Fitting a nanobody to a PilZ domain-containing protein

The nanobody covers a surface made largely of strands, bordered by loops and a stretch of helix, on a PilZ domain-containing protein from Alphaproteobacteria. Nonpolar side chains lie among acidic and basic ones, facing the binder's three CDR loops.

Target sequence: MSEAASTPQTQGDWYSADSCEPENQAHSGSDGASIESGSRASPRITLLIRAAKLVSSHGEFVGVLRDVSETGVCVRLFHKAPKGDPIELHMPGGRVYELKPVWERDNEAGFEFAEPVDVTQLINEAGEFPKRGLRLGVCFPIKVKTLTQSSEAVILNLSQQGARFECDEVFAIDQNLRIESLDGGHELKDVRAKVRWRRDNEFGVVFDDTLSLSEFARLTARLQCPDLLT

Starting binder: QVQLVESGGGVVQPGRSLRLSCAASGFDLSRTLLGWYRQAPGKQRELVAYIIVRYDYPRYADSVKGRFTISRDNSKNTMYLQMNSLKPEDTAVYYCARKDPPLNDEFYWGQGTQVTVSS

Structure prediction before any mutation:
Amino acid sequence: MSEAASTPQTQGDWYSADSCEPENQAHSGSDGASIESGSRASPRITLLIRAAKLVSSHGEFVGVLRDVSETGVCVRLFHKAPKGDPIELHMPGGRVYELKPVWERDNEAGFEFAEPVDVTQLINEAGEFPKRGLRLGVCFPIKVKTLTQSSEAVILNLSQQGARFECDEVFAIDQNLRIESLDGGHELKDVRAKVRWRRDNEFGVVFDDTLSLSEFARLTARLQCPDLLT
Amino acid sequence: QVQLVESGGGVVQPGRSLRLSCAASGFDLSRTLLGWYRQAPGKQRELVAYIIVRYDYPRYADSVKGRFTISRDNSKNTMYLQMNSLKPEDTAVYYCARKDPPLNDEFYWGQGTQVTVSS
């Protein structure tokens, strides 16, 4: 996947051609239908990672959709599955689906939908990747440093590309900051960021180095429920 | 069904103290960002204090720093606001609420509890 390329084509377009979109199979499975296997003309599928949010009483976590049906979904994880009942699947388009855990093994977990879902609609939502990426409402204290000052602040949400934080000190748009966890923790050690917007005492920043999905998933799990990483 | 119920308000003279309580039900305080807000007549609701419960990390508006203290008791699922050295400008209806509610975001405001500081 060309993550570096924000080509619009990759926004939520790609699914496993076999599991989610088999219009051809629904029909030409029988025979002949000139199966000429190539006639299915599958697009050149790049399996795109489609992250969605899993929300439970223990926090908000990253999940990657693998397989979906009217009654359930299989999700790849970068940590143990979040605990809780209910668990909610939040799609980029804003729809929320209630889940019940069914199984977990290795790096995957299966969930049952509380009510049957429209698979086509869910697939289309999985293809929609928000402009700002997946954001998790993970709140924790930090220290924000500049060349001349060091201030306590609070992260309010986090993404692979940046964060929103609240601070009583004022920073200018485009100002370079360094961010670290407040208590000498190892969650953030020295993250370089740049201010992109401000509103009252809140600031939006973009990281100089974007987090990988794996790094982001494990970071937010460590911040919210470290047992998921053991 | 999340519920937050405020209590402990009253009428007091300047310089006195009050302790407000926020009893929570329907969710676990230990994993939330909870706050106290207040609204004086004719003014917008403003954040007074909040606490990041997991880190036991409180934050206060400048107007109340040093006078107000936020705390909690997880065993009772209750948050408190200790208000010392009260001033007439602290007169308001006080509400507790989550500072950043979930995406479904019906920001719930209860009836609140009235605090009146007057001579």

All structures and outcomes here come from computation, not from experiment. Numbering runs sequentially along each chain rather than by an antibody scheme. Substitutions are always in the binder, and each round builds on, and is compared with, the best design so far.

Round 1. Does D28->P + Y55->F + P101->L + P102->L make this a better binder?

Prediction: Yes, a far better one, and all four are kept. In CDR3, neither proline has a steady contact. L101 now lies against target G137, C139 and L156, its backbone hydrogen bonding to N157 and R164, while L102 covers target R135 to G137 and N157. In CDR2, F55 stays on target F140 and P141 but loses tyrosine's bond to the L223 backbone. P28 in CDR1 grazes target S57. The new CDR3 contacts are a plausible cause, though no substitution is isolated.

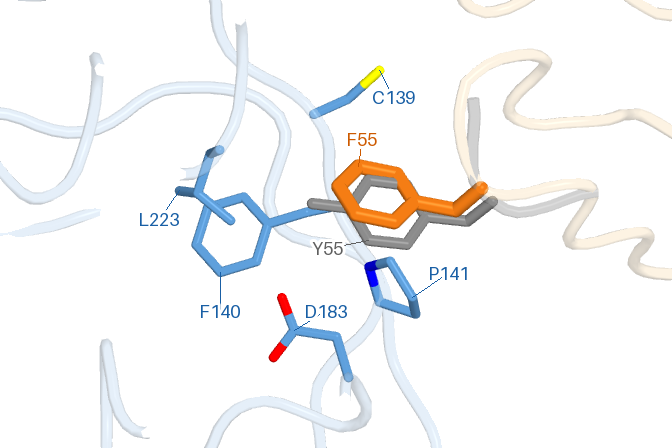
Y55->F, old side chain gray and new orange, with target F140, P141 and L223 in blue. Throughout, dashed lines are the polar contacts of just the one model drawn; the text counts only contacts that most of the models share.

Round 2. Suppose R54->N were present. Would the binder be poorer?

Prediction: Yes, poorer, so R54 stays. This CDR2 arginine hydrogen bonds to the target's L223 backbone and rests on helix residues L223, Q224 and P226. Asparagine only brushes the helix, probably for lack of reach.

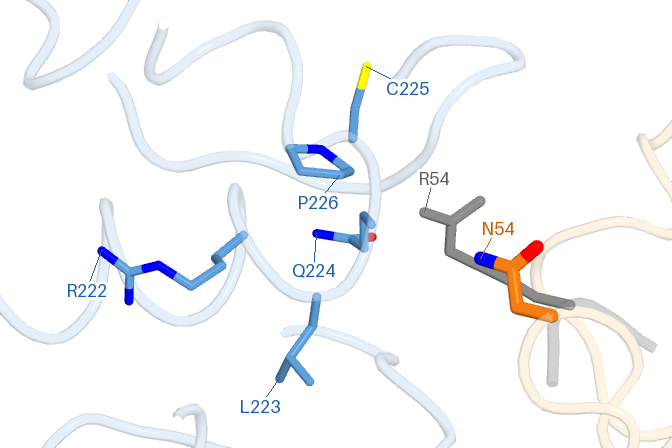
R54->N beside target L223, Q224 and P226.

Round 3. What would you expect Y50->R + L102->T + L103->I to do to binding strength?

Prediction: Probably weaken it, and none is kept. In CDR2, position 50 trades packing on target V154 and E166, and a hydrogen bond to E166, for a salt bridge with that glutamate. T102 loses leucine's packing, although I103 gains contact with target R135. Lost nonpolar contact may outweigh the gains.

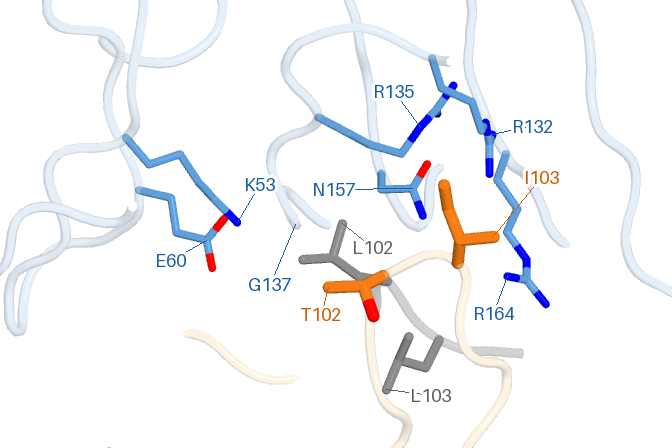
L102->T + L103->I near target R135, N157 and R164.

Round 4. Does R31->N improve the binder?

Prediction: Yes, it does, and it carries forward. In CDR1, arginine lies along target S57 to G59 and bonds to the S56 backbone. Asparagine instead bonds to the target's H58 backbone and touches Q224. A compact polar side chain may fit better between loop and helix.

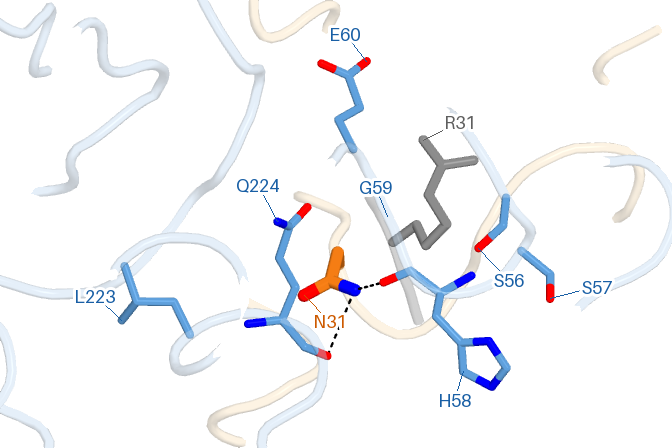
R31->N with target S56 to E60 and Q224.

Round 5. Suppose the binder carried L33->I + I52->L + L102->V. Would it be poorer?

Prediction: No, about as good as before, and the set is not adopted. I33 in CDR1 firms up a faint contact with target C139, and L52 in CDR2 meets the same nonpolar patch as isoleucine. V102 only skims the target residues that leucine covers. Gains and losses may cancel.

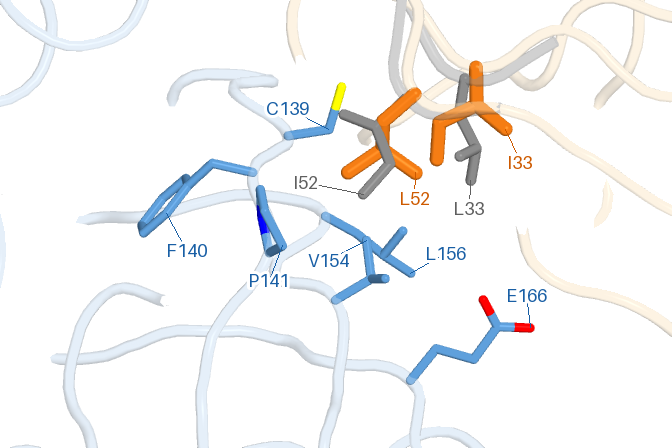
L33->I + I52->L facing target C139, F140, P141 and V154.

Round 6. What, if anything, should N31->H + L101->V do to binding?

Prediction: Probably weaken it, so both are dropped. H31 bonds to target E60 and touches G137, giving up asparagine's contacts with H58 and Q224. The shorter V101 keeps its backbone bond to target N157 but loses V138. Either change could be responsible.

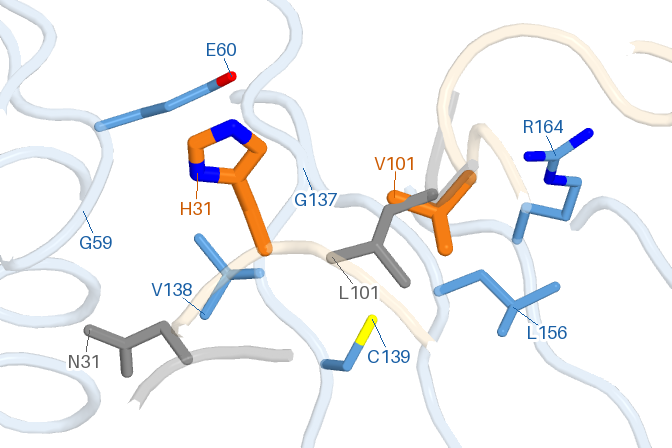
N31->H + L101->V near target E60, G137 and V138.

Round 7. Does T32->S + L103->A give a better binder?

Prediction: Yes, and both carry forward. Before and after, position 32 in CDR1 just grazes target C139, as position 103 in CDR3 does target R164, so their own contacts do not explain the gain. Elsewhere, binder N31 moves its hydrogen bond to the target's G137 backbone, and binder R54 gains one to the target's H58 backbone.

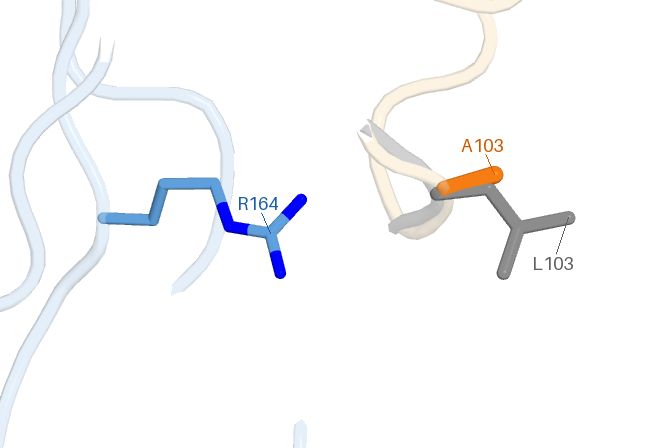
L103->A beside target R164.

Round 8. Suppose R59->W + K99->R + L102->T were present. Would binding suffer?

Prediction: Yes, greatly, and all are discarded. In CDR2, W59 swaps a salt bridge with target E152 for a hydrogen bond to D168. In CDR3, R99 keeps the bridge to target E202 but leaves L156 and sits near the like-charged R164. T102 rests only on target L136. Repulsion and lost packing may both contribute.

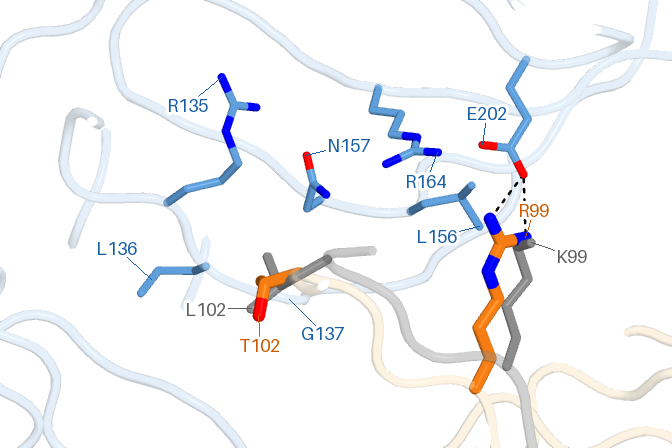
K99->R + L102->T with target L136, R164 and E202.

Round 9. What would you expect from L102->T alone?

Prediction: Probably weaker binding, so L102 stays. Leucine covers target R135, G137 and N157, with a backbone bond to R164, whereas threonine retains only N157. The site seems to favor a longer nonpolar side chain, which may partly explain rounds 3 and 8.

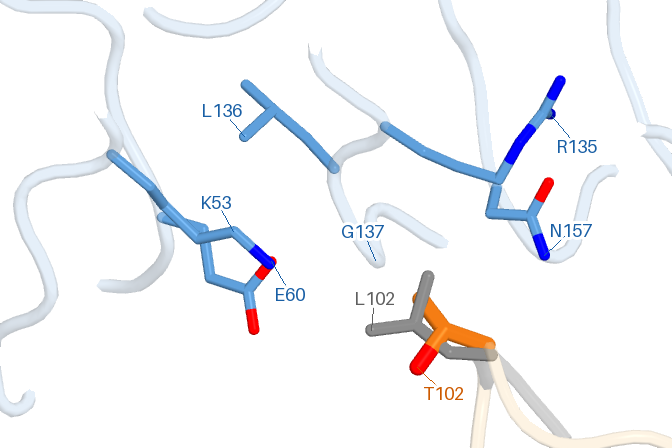
L102->T against target R135, G137 and N157.

Round 10. Does Y57->H make the binder better?

Prediction: No, worse, and Y57 remains. This CDR2 tyrosine lies on target P141 and L182 and hydrogen bonds to E152. Histidine keeps only L182, and binder R59 loses its bridge to target E152. The smaller ring probably cannot span both nonpolar and polar partners.

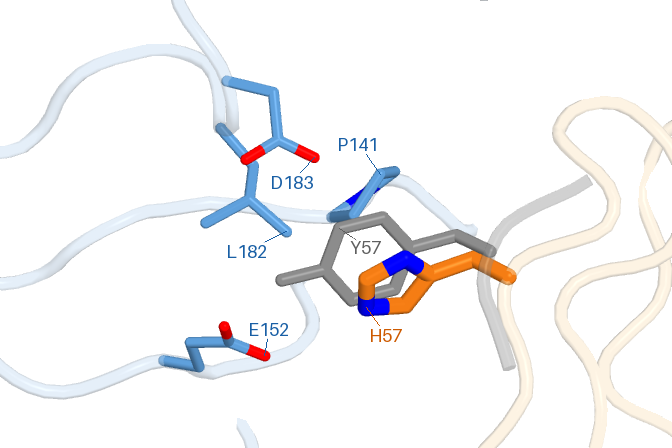
Y57->H near target P141, E152 and L182.

Round 11. Suppose P28->Q + I52->F + L102->E + A103->Q were introduced. Would the binder be poorer?

Prediction: Yes, far poorer, and nothing is kept. The binder cannot be placed reliably, so its new contacts are unknown. Phenylalanine might crowd the target patch around C139 and V154 where isoleucine sits, and glutamate puts charge where leucine packs, but these explanations are conjecture.

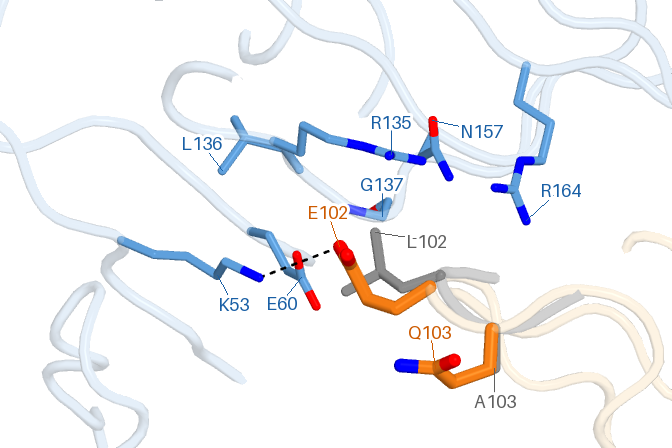
L102->E + A103->Q with target R135, N157 and R164.

Round 12. How would you expect S30->D + R54->S + Y57->R + L102->T to affect binding?

Prediction: Probably weaken it sharply, so the set is dropped. D30 in CDR1 loses serine's bond to the target's S57 backbone, S54 lets go of target H58 and Q224, and T102 makes only glancing contacts. R57 keeps target P141 and L182 and forms salt bridges with E152 and D183, which apparently cannot offset the losses.

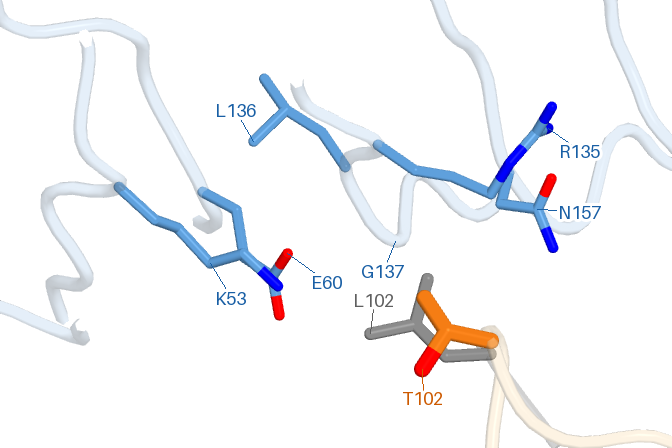
L102->T beside target R135 to G137 and N157.

Round 13. Does L33->F make a better binder?

Prediction: No, it is about the same, and L33 stays. Phenylalanine settles against target V154, L156 and E166, which leucine only brushes. Meanwhile binder I52 loses target F140 and binder N31 changes partners, so extra local packing need not bring a net gain.

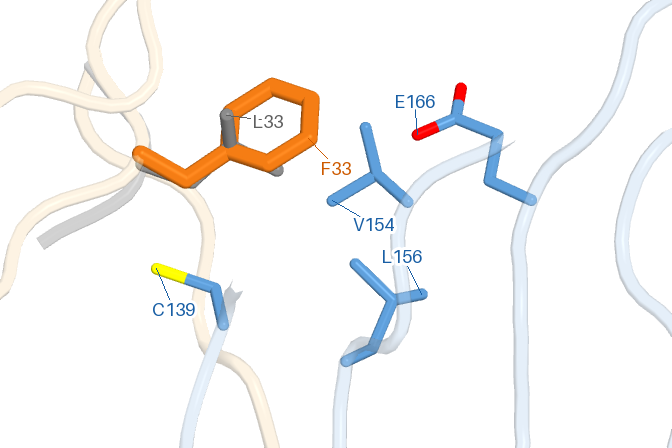
L33->F facing target V154, L156 and E166.

Round 14. Suppose L29->I + I52->V + E106->R were present. Would the binder be poorer?

Prediction: No, better, and all three carry forward. Positions 29 in CDR1 and 106 in CDR3 have no steady target contact either way. V52 keeps target C139 and V154 but releases F140 and P141. Binder Y50 gains a hydrogen bond to target E166, and binder N31 returns to target H58 and Q224. These contacts do not clearly explain the gain.

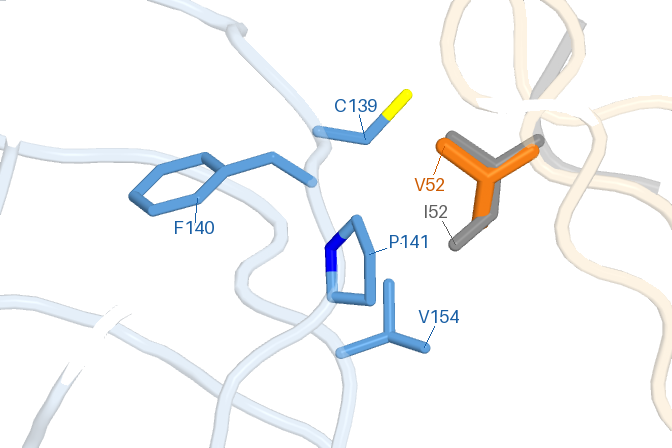
I52->V with target C139, F140, P141 and V154.

Round 15. What would R54->K do to binding strength, if anything?

Prediction: Probably nothing, so R54 is retained. Lysine still rests on target Q224, and the backbone hydrogen bond moves from L223 to Q224. Unlike asparagine, another long, positive side chain seems able to hold the helix.

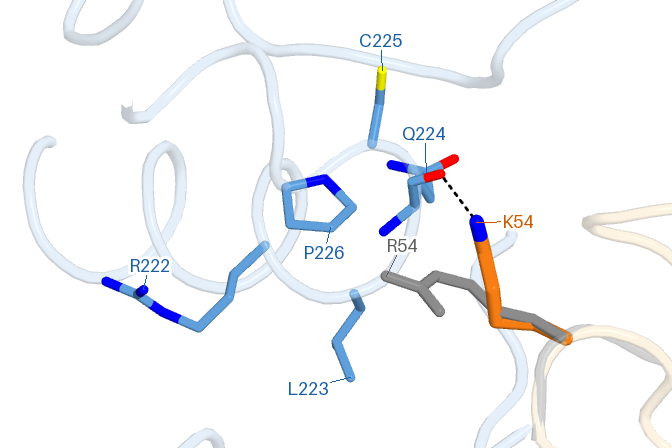
R54->K beside target L223 and Q224.

Round 16. Does P28->V improve the binder?

Prediction: No, it makes little difference, and P28 stays. Both small nonpolar side chains sit against target S57, apparently serving equally well.

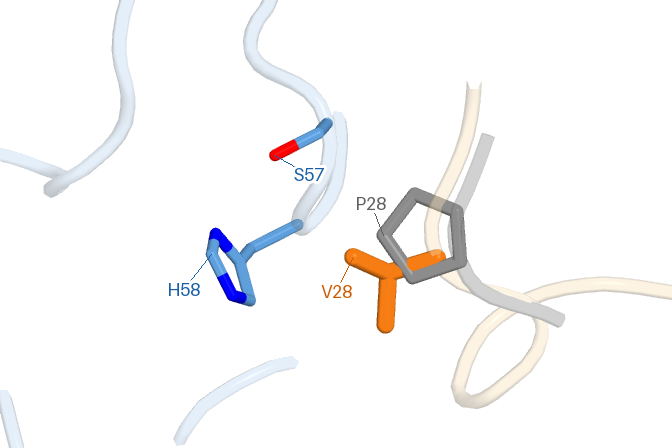
P28->V near target S57 and H58.

The best design overall comes from round 14 and is predicted to bind far better than the start. It carries D28->P + L29->I + R31->N + T32->S + I52->V + Y55->F + P101->L + P102->L + L103->A + E106->R.

Final binder: QVQLVESGGGVVQPGRSLRLSCAASGFPISNSLLGWYRQAPGKQRELVAYIVVRFDYPRYADSVKGRFTISRDNSKNTMYLQMNSLKPEDTAVYYCARKDLLANDRFYWGQGTQVTVSS

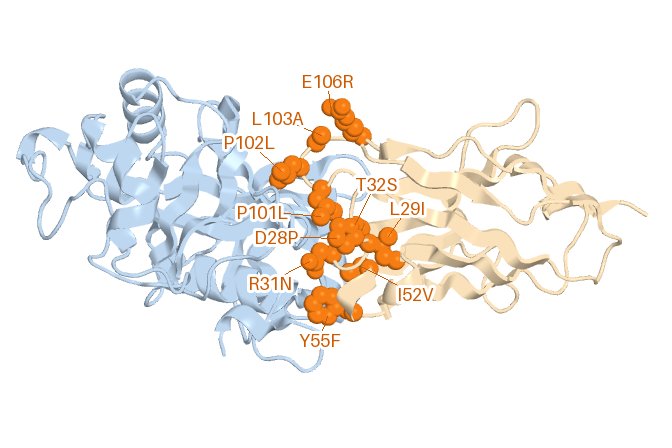
The final complex, target pale blue and binder pale orange, with side chains that differ from the start as orange spheres.

For this target, the predictions favor leucines at binder positions 101 and 102, covering the target's R135 to C139 stretch, L156 and N157. In CDR2, they favor a modest aliphatic side chain at 52, a long positive one at 54 to reach the target helix, and tyrosine at 57 to span target P141, L182 and E152. At 31, asparagine is preferred to arginine. Binder Y50 and F55 add aromatic packing, while R59 and K99 pair with target acids, though none of these four is tested alone. Positions 28 and 33 tolerate some nonpolar alternatives.

The predictions argue against asparagine at 54, histidine at 57 and threonine at 102, and against counting on new salt bridges to make up for lost packing.